How can a small helical protein cover a surface where oily side chains lie among charged and polar ones? It has to shelter the former from water without leaving the latter short of partners. The surface here belongs to a DeoR family transcriptional regulator from Subdoligranulum, and the binder is an 87-residue, three-helix minibinder. All structures and effects described are computed, and none has been confirmed by experiment.

The target, possibly one domain of the full protein: MDAEERRSEILHHLSMEGSDTMINMAQTFNVSVRTIYRDIDALSRTYPIRCIRGRYGGGVVYEKESVRLSERHRILLERLSKGLNKQDSKTMQEIMWTLAQVCGW

The starting binder: QNKKEEMKEIVKEFKDLAEDIMVIAFPDKKFYEKAFKLVMKGIKESKKIVESASSSGSGSAKKILKKLKKNLLKVLKKLVKLIKKAQ

Predicted structure:
């Protein structure tokens, strides 16, 4: 499993569990604690993941309540819409409307 | 910068978007797991499309980009369908 795949699996894990310890994740993903720390550092640049001091080598918390869709994501969808036919462009606008209602923008 | 690298960046940005949508839209583990599987399958297919840009010149970069956009739209359609089912 390469680092990108492992980081996706760590994110999936934290999305499900909300939090975990560095030691437990090292055991779960069969890597060193240092490797987990690097993975968390990389993920925290994009996702609201925070390290906290404590037992078991410290913890990691995914602050899911602070996740928001952003302007760059809306701009991405607009870029993806360019060059699509009329049917697909209409579908993309309906998708963006649904995301606005459910996820906010 | 070559067109293949631009398409790789689009896939990365799309993956980030999809993961944020999943966290926001699917607090229930069962729906989240379904969404995760369809998104990861779609990302894998998107990476194959991008890699086809470097094989034997099988198509113009513009044609491959259009195919990538259609695939990403397909992933979004499935994700929104699941969102509506979860509501």
């Amino acid at each position: 499993m390469d680092a990108e795949e492992r980081r996706s699996e760590i994110l999936h894990h934290l999305s499900m569990e909300g939090s975990d310890t560095m030691i437990n994740m090292a055991q779960t993903f069969n890597v060193s604690v240092r490797t987990i720390y690097r993975d968390i550092d990389a993920l925290s640049r994009t996702y609201p993941i925070r390290c906290i001091r404590g037992r078991y080598g410290g913890g990691v918390v995914y602050e899911k309540e602070s996740v928001r869709l952003s302007e760059r994501h809306r701009i991405l969808l607009e870029r993806l819409s360019k060059g699509l036919n009329k049917q697909d462009s209409k579908t993309m606008q309906e998708i963006m409307w649904t995301l606005a209602q459910v996820c906010g923008w | 910068q070559n067109k293949k690298e631009e398409m790789k960046e689009i896939v990365k940005e799309f993956k980030d978007l999809a993961e944020d949508i999943m966290v926001i839209a699917f607090p229930d583990k069962k729906f989240y797991e379904k969404a995760f599987k369809l998104v990861m399958k779609g990302i894998k297919e998107s990476k194959k499309i991008v890699e086809s840009a470097s094989s034997s010149g099988s198509g113009s970069a513009k044609k491959i980009l259009k195919k990538l956009k259609k695939n990403l739209l397909k992933v979004l359609k499935k994700l929104v369908k699941l969102i509506k089912k979860a509501q």

Each design mutates the incumbent, the best binder so far, and is compared with it.

What does p.Ile10Thr + p.Glu13Phe + p.Leu76Ala + p.Gln87Ser do to binding? On binder helix 1, Ile10 grazes target Leu76, Arg79 and Leu80, while Glu13 meets target Leu76 and forms a salt bridge with Arg79. The binder's own Leu76, on helix 3, rests on target Met92 and Ile95, and its terminal Gln87 brushes target Val102.

Predicted binding suffers, and the incumbent stays. Phe13 gives up the salt bridge, Ala76 no longer reaches target Met92, and Thr10 and Ser87 touch little or nothing. Lost charge pairing and lost packing may both contribute.

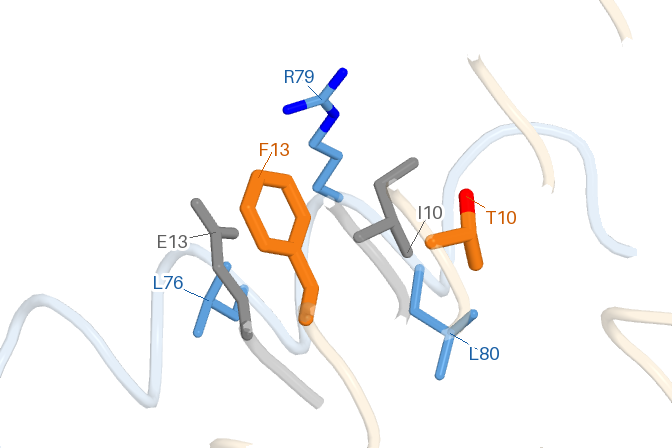
Mutations p.Glu13Phe and p.Ile10Thr near target Leu76, Arg79 and Leu80, with old side chains gray, new ones orange and target residues blue. Dashes in these pictures mark polar contacts in a single prediction; a bond that most other predictions lack is treated as absent in the text.

Does p.Ala25Val damage the interface, given that this helix 1 alanine only skims target Val102 and Cys103?

No, binding likely holds, and the incumbent stays. Valine settles against target Val102, but this extra contact seems too marginal to matter.

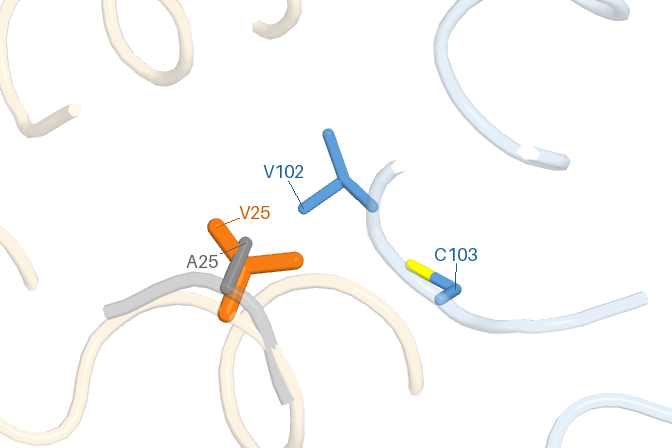
Mutation p.Ala25Val beside target Val102 and Cys103.

Does p.Ile83Ala, which shortens a helix 3 residue lying on target Val102, cost affinity?

No, predicted affinity is preserved, with no change of incumbent. Alanine hardly reaches the valine, and binder Glu6 gains a salt bridge to target Arg79. The isoleucine's contact may be dispensable or offset by such shifts.

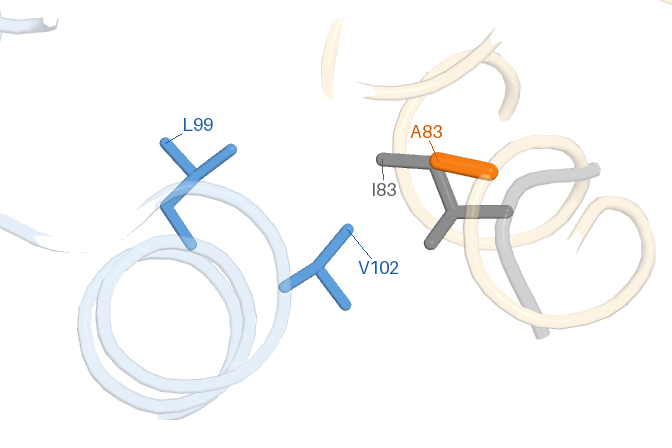
Mutation p.Ile83Ala with target Leu99 and Val102.

Is the effect of p.Leu76His positive, negative or null, where the binder's leucine sits against target Met92 and Ile95?

The predicted effect is strongly negative, and the mutation is dropped. Histidine touches target Leu77 and Ile95 but leaves Met92. Its polar ring is probably costly to bury among these oily side chains. The earlier alanine also lost Met92, suggesting that size matters here too.

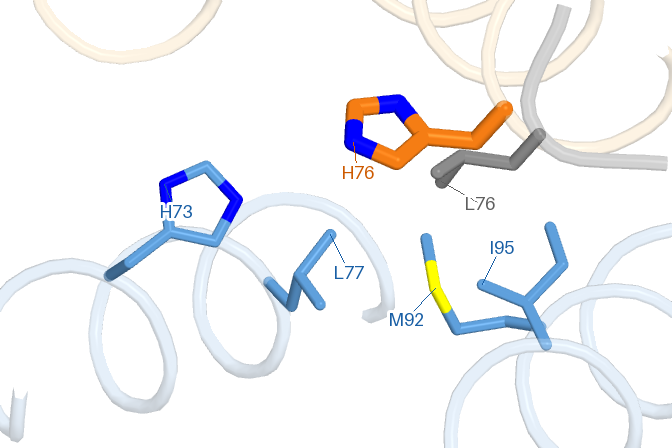
Mutation p.Leu76His among target His73, Leu77, Met92 and Ile95.

Should p.Glu33Asp increase affinity, when the helix 2 glutamate leans on target Met16?

No, little change is expected, and the incumbent stands. The shorter aspartate leaves target Met16 and just grazes His12, so the original contact probably contributes little.

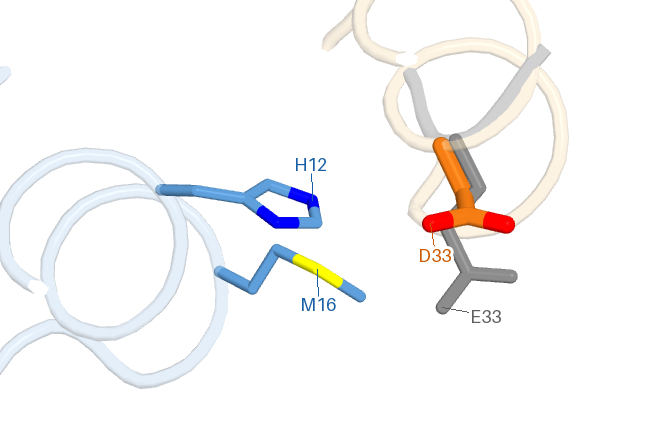
Mutation p.Glu33Asp near target His12 and Met16.

How does p.Phe36Ile, which replaces a helix 2 ring resting on target His12, affect binding?

Predicted binding is essentially unaltered, so phenylalanine stays. Isoleucine contacts target Ser8 instead, while hydrogen bonds elsewhere are both gained and lost. An aromatic ring appears optional here.

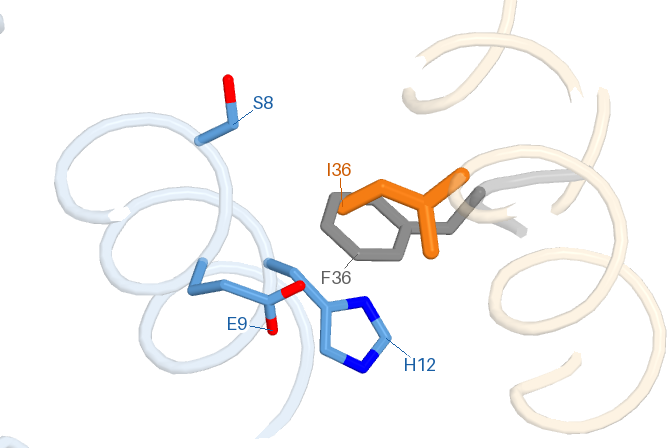
Mutation p.Phe36Ile with target Ser8, Glu9 and His12.

Does p.Leu17Tyr + p.Glu19Ile + p.Ile24Phe + p.Lys70Asp harm the interface? On binder helix 1, Leu17 nestles against target Leu69, His73 and Leu77; Glu19 touches target Leu11 and hydrogen-bonds to Tyr47; and Ile24 contacts target Val67, Arg68, Leu69 and Cys103. On helix 3, Lys70 forms a salt bridge with target Asp88.

Yes, binding likely suffers, and the incumbent remains. Tyr17 trades target Leu69 for Leu76 and Trp105, Ile19 cannot hydrogen-bond through its side chain, and Phe24 retains only target Cys103. Asp70 puts a negative charge beside target Asp88. Any of these could contribute.

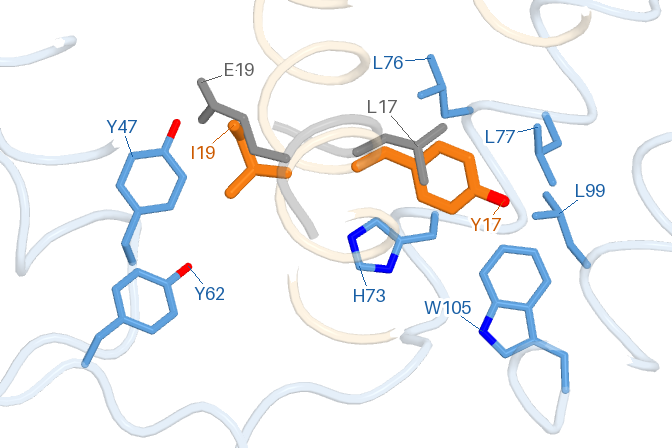
Mutations p.Leu17Tyr and p.Glu19Ile with target residues including Tyr47, His73, Leu76, Leu77 and Trp105.

Does the binder lose affinity with p.Asp16His, at a helix 1 aspartate that hydrogen-bonds to target Tyr47?

No, it gains predicted affinity and becomes the incumbent. Histidine lies against target Thr46 and Tyr47, and binder Ile10 now meets target Arg79. A largely neutral ring may cover this partly polar patch better than a small carboxylate, which is costly to strip of water.

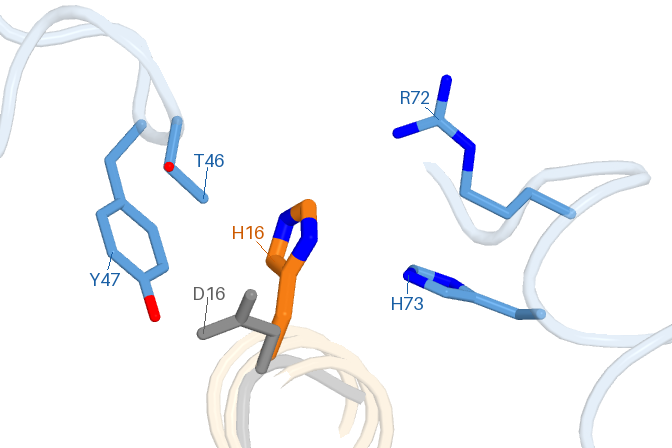
Mutation p.Asp16His with target Thr46, Tyr47, Arg72 and His73.

Is the effect of p.Phe14Met + p.Glu19Phe + p.Ile24Met + p.Lys47Val positive, negative or null? Binder Phe14, on helix 1, skims target Leu76 and Leu80. Glu19 contacts target Leu11 and Tyr47, hydrogen-bonding to the latter, and Ile24 retains its four partners. Lys47, on helix 2, forms a salt bridge with target Glu4.

The prediction is about null, and none is kept. Met14 packs against target Leu76 and Met24 preserves all four contacts, while Phe19 keeps only target Leu11 and Val47 loses its partner. The polar links may be minor, or gains may balance losses.

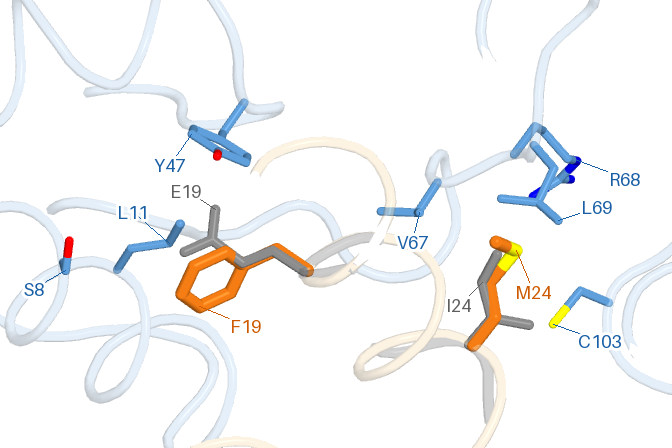
Mutations p.Ile24Met and p.Glu19Phe with target residues including Leu11, Tyr47, Val67, Arg68, Leu69 and Cys103.

Is p.Lys69Arg expected to raise affinity? This helix 3 lysine touches target Leu80 and hydrogen-bonds to the backbone of target Arg79 and Lys82.

No, predicted affinity hardly moves, and lysine stays. Arginine rests on target Leu80 and Gly83 without those hydrogen bonds, suggesting that either long, positive side chain serves.

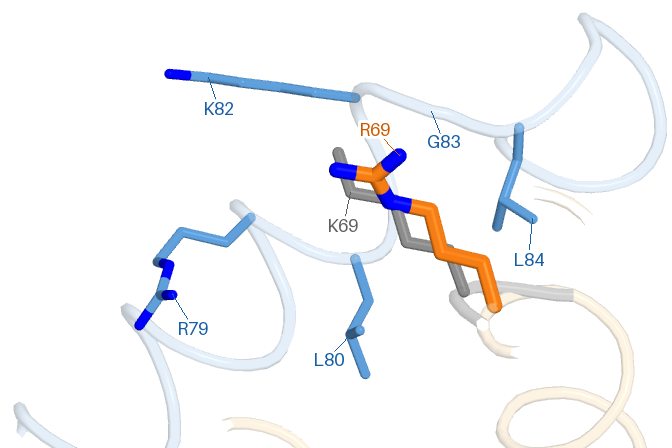
Mutation p.Lys69Arg beside target Arg79, Leu80, Lys82, Gly83 and Leu84.

What effect does p.Asp20Asn + p.Tyr32Met + p.Glu33Asp + p.Leu73Phe have on binding? Binder Asp20, on helix 1, touches target Val67 and His73. On helix 2, Tyr32 covers target His12, Ser15 and Met16, hydrogen-bonding to the serine, and Glu33 now hydrogen-bonds to target His12. On helix 3, Leu73 meets target Asp88 and Met92.

Predicted binding improves, and all four enter the incumbent. Asn20 hydrogen-bonds to the backbone of target Arg68, Met32 stays against target Ser15 and Met16, and Asp33 keeps the His12 bond. Phe73 extends its reach to target Leu84 and Thr91. Elsewhere, binder His16 gains a hydrogen bond to target His73, while binder Lys70 loses its salt bridge. Broader packing and new hydrogen bonds plausibly help, but no single mutation can be credited.

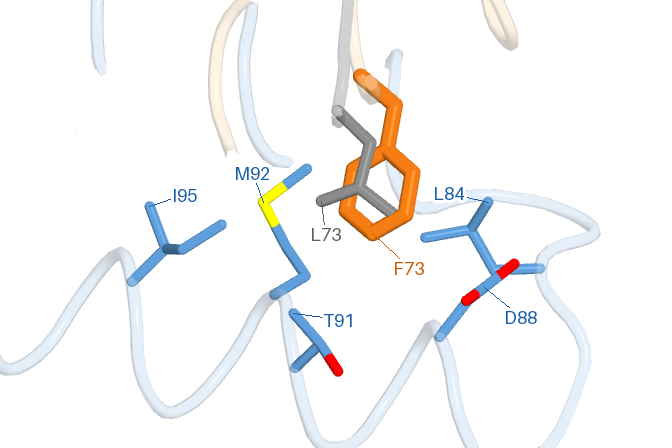
Mutation p.Leu73Phe among target Leu84, Asp88, Thr91, Met92 and Ile95.

Does p.Leu17Tyr alone damage the interface, where the leucine still sits against target Leu69, His73 and Leu77?

Yes, binding likely weakens, and leucine stays. Tyrosine keeps those neighbours and adds target Leu76 and Trp105, but the hydrogen bonds from binder His16 and Asn20 disappear. The bulkier ring probably crowds the site, which may also partly explain the earlier design containing it.

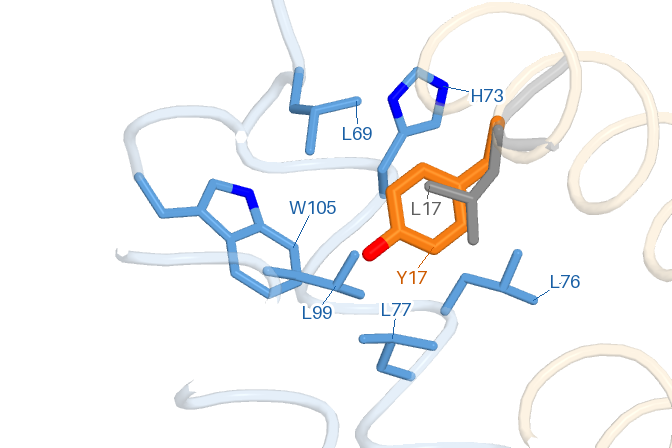
Mutation p.Leu17Tyr among target Leu69, His73, Leu76, Leu77, Leu99 and Trp105.

Does p.Asp33Asn lose affinity by uncharging the binder residue that hydrogen-bonds to target His12?

No, modelled affinity is preserved, and the incumbent is unchanged. Asparagine makes the same bond, so the charge appears unnecessary.

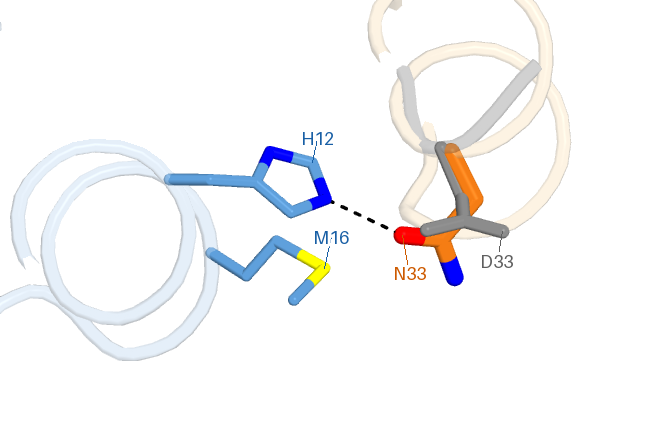
Mutation p.Asp33Asn near target His12 and Met16.

Is the effect of p.Ile24Leu positive, negative or null, at the residue touching target Val67, Arg68, Leu69 and Cys103?

It is predicted to be about null, so isoleucine stays. Leucine keeps all four contacts, as methionine did, although binder Glu19 loses its hydrogen bond to target Tyr47. The site seems to accept several nonpolar chains of similar size.

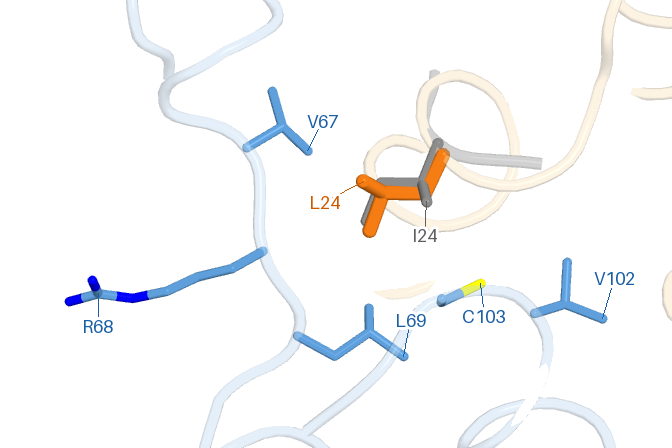
Mutation p.Ile24Leu with target Val67, Arg68, Leu69, Val102 and Cys103.

Should p.Ser55Asp increase affinity, at a helix 2 serine with no lasting target contact?

No, no change is expected, and serine stays. Aspartate finds no partner either, presumably because it lies too far away.

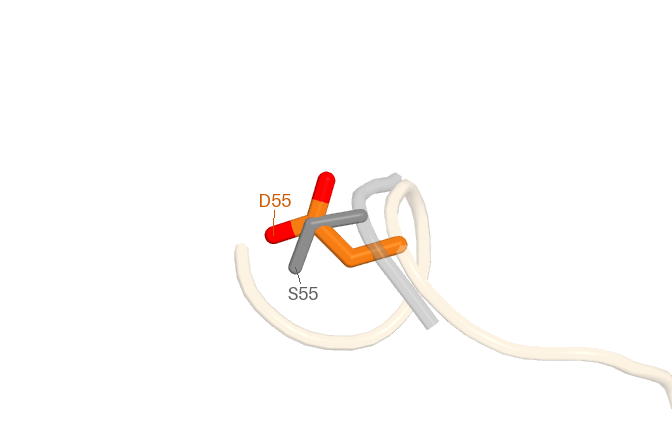
Mutation p.Ser55Asp, with no target residue close enough to draw.

How does binding respond to p.Asp33Leu, which puts an oily side chain in place of the aspartate bonded to target His12?

Predicted binding is much the same, and the incumbent stands. Leucine makes no persistent target contact, so even the hydrogen bond appears expendable.

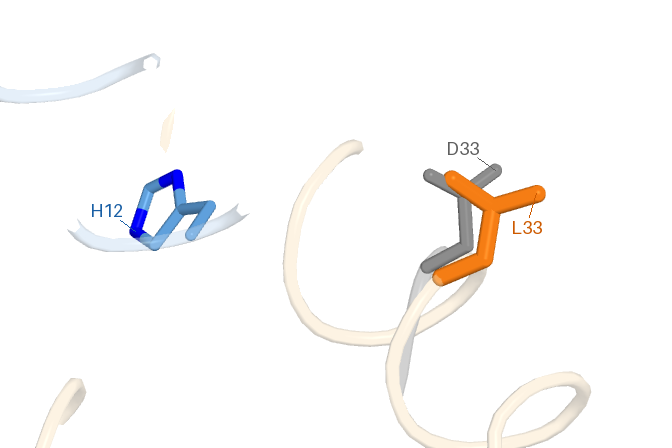
Mutation p.Asp33Leu near target His12.

The best design overall carries p.Asp16His + p.Asp20Asn + p.Tyr32Met + p.Glu33Asp + p.Leu73Phe. Its interface is confidently modelled, and its predicted binding is far better than the starting binder's.

Its sequence: QNKKEEMKEIVKEFKHLAENIMVIAFPDKKFMDKAFKLVMKGIKESKKIVESASSSGSGSAKKILKKLKKNLFKVLKKLVKLIKKAQ

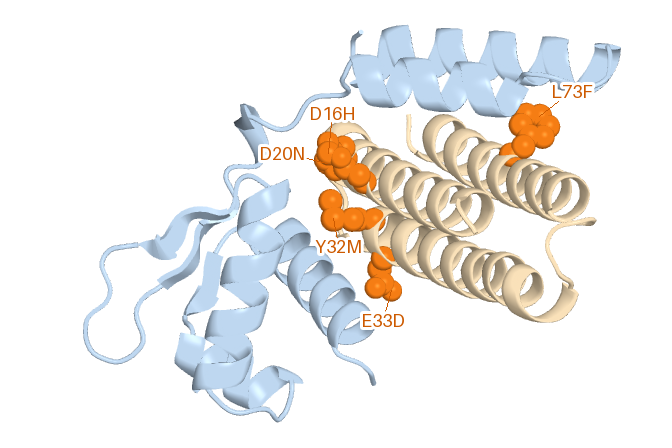
The final complex, with the target pale blue, the binder pale orange and side chains that differ from the start as orange spheres.

What, then, does this target want? The predictions favor a nonpolar core from binder helices 1 and 3: leucine at position 76 against target Met92 and Ile95, leucine at 17 against target Leu69, His73 and Leu77, and a medium aliphatic chain at 24 by target Val67 and Cys103. Beside that core, they favor histidine over aspartate at binder position 16, against target Thr46 and Tyr47. Asn20, Met32 and Phe73 in the binder are supported only as a group.

Binder positions 25, 33, 36, 55, 69 and 83 tolerate the replacements tried, with 33 accepting acidic, amide and oily side chains alike. The predictions argue against tyrosine at 17 and especially histidine at 76. On the weaker evidence of combined mutations, they also discourage alanine at 76, phenylalanine at 24 and an acid facing target Asp88.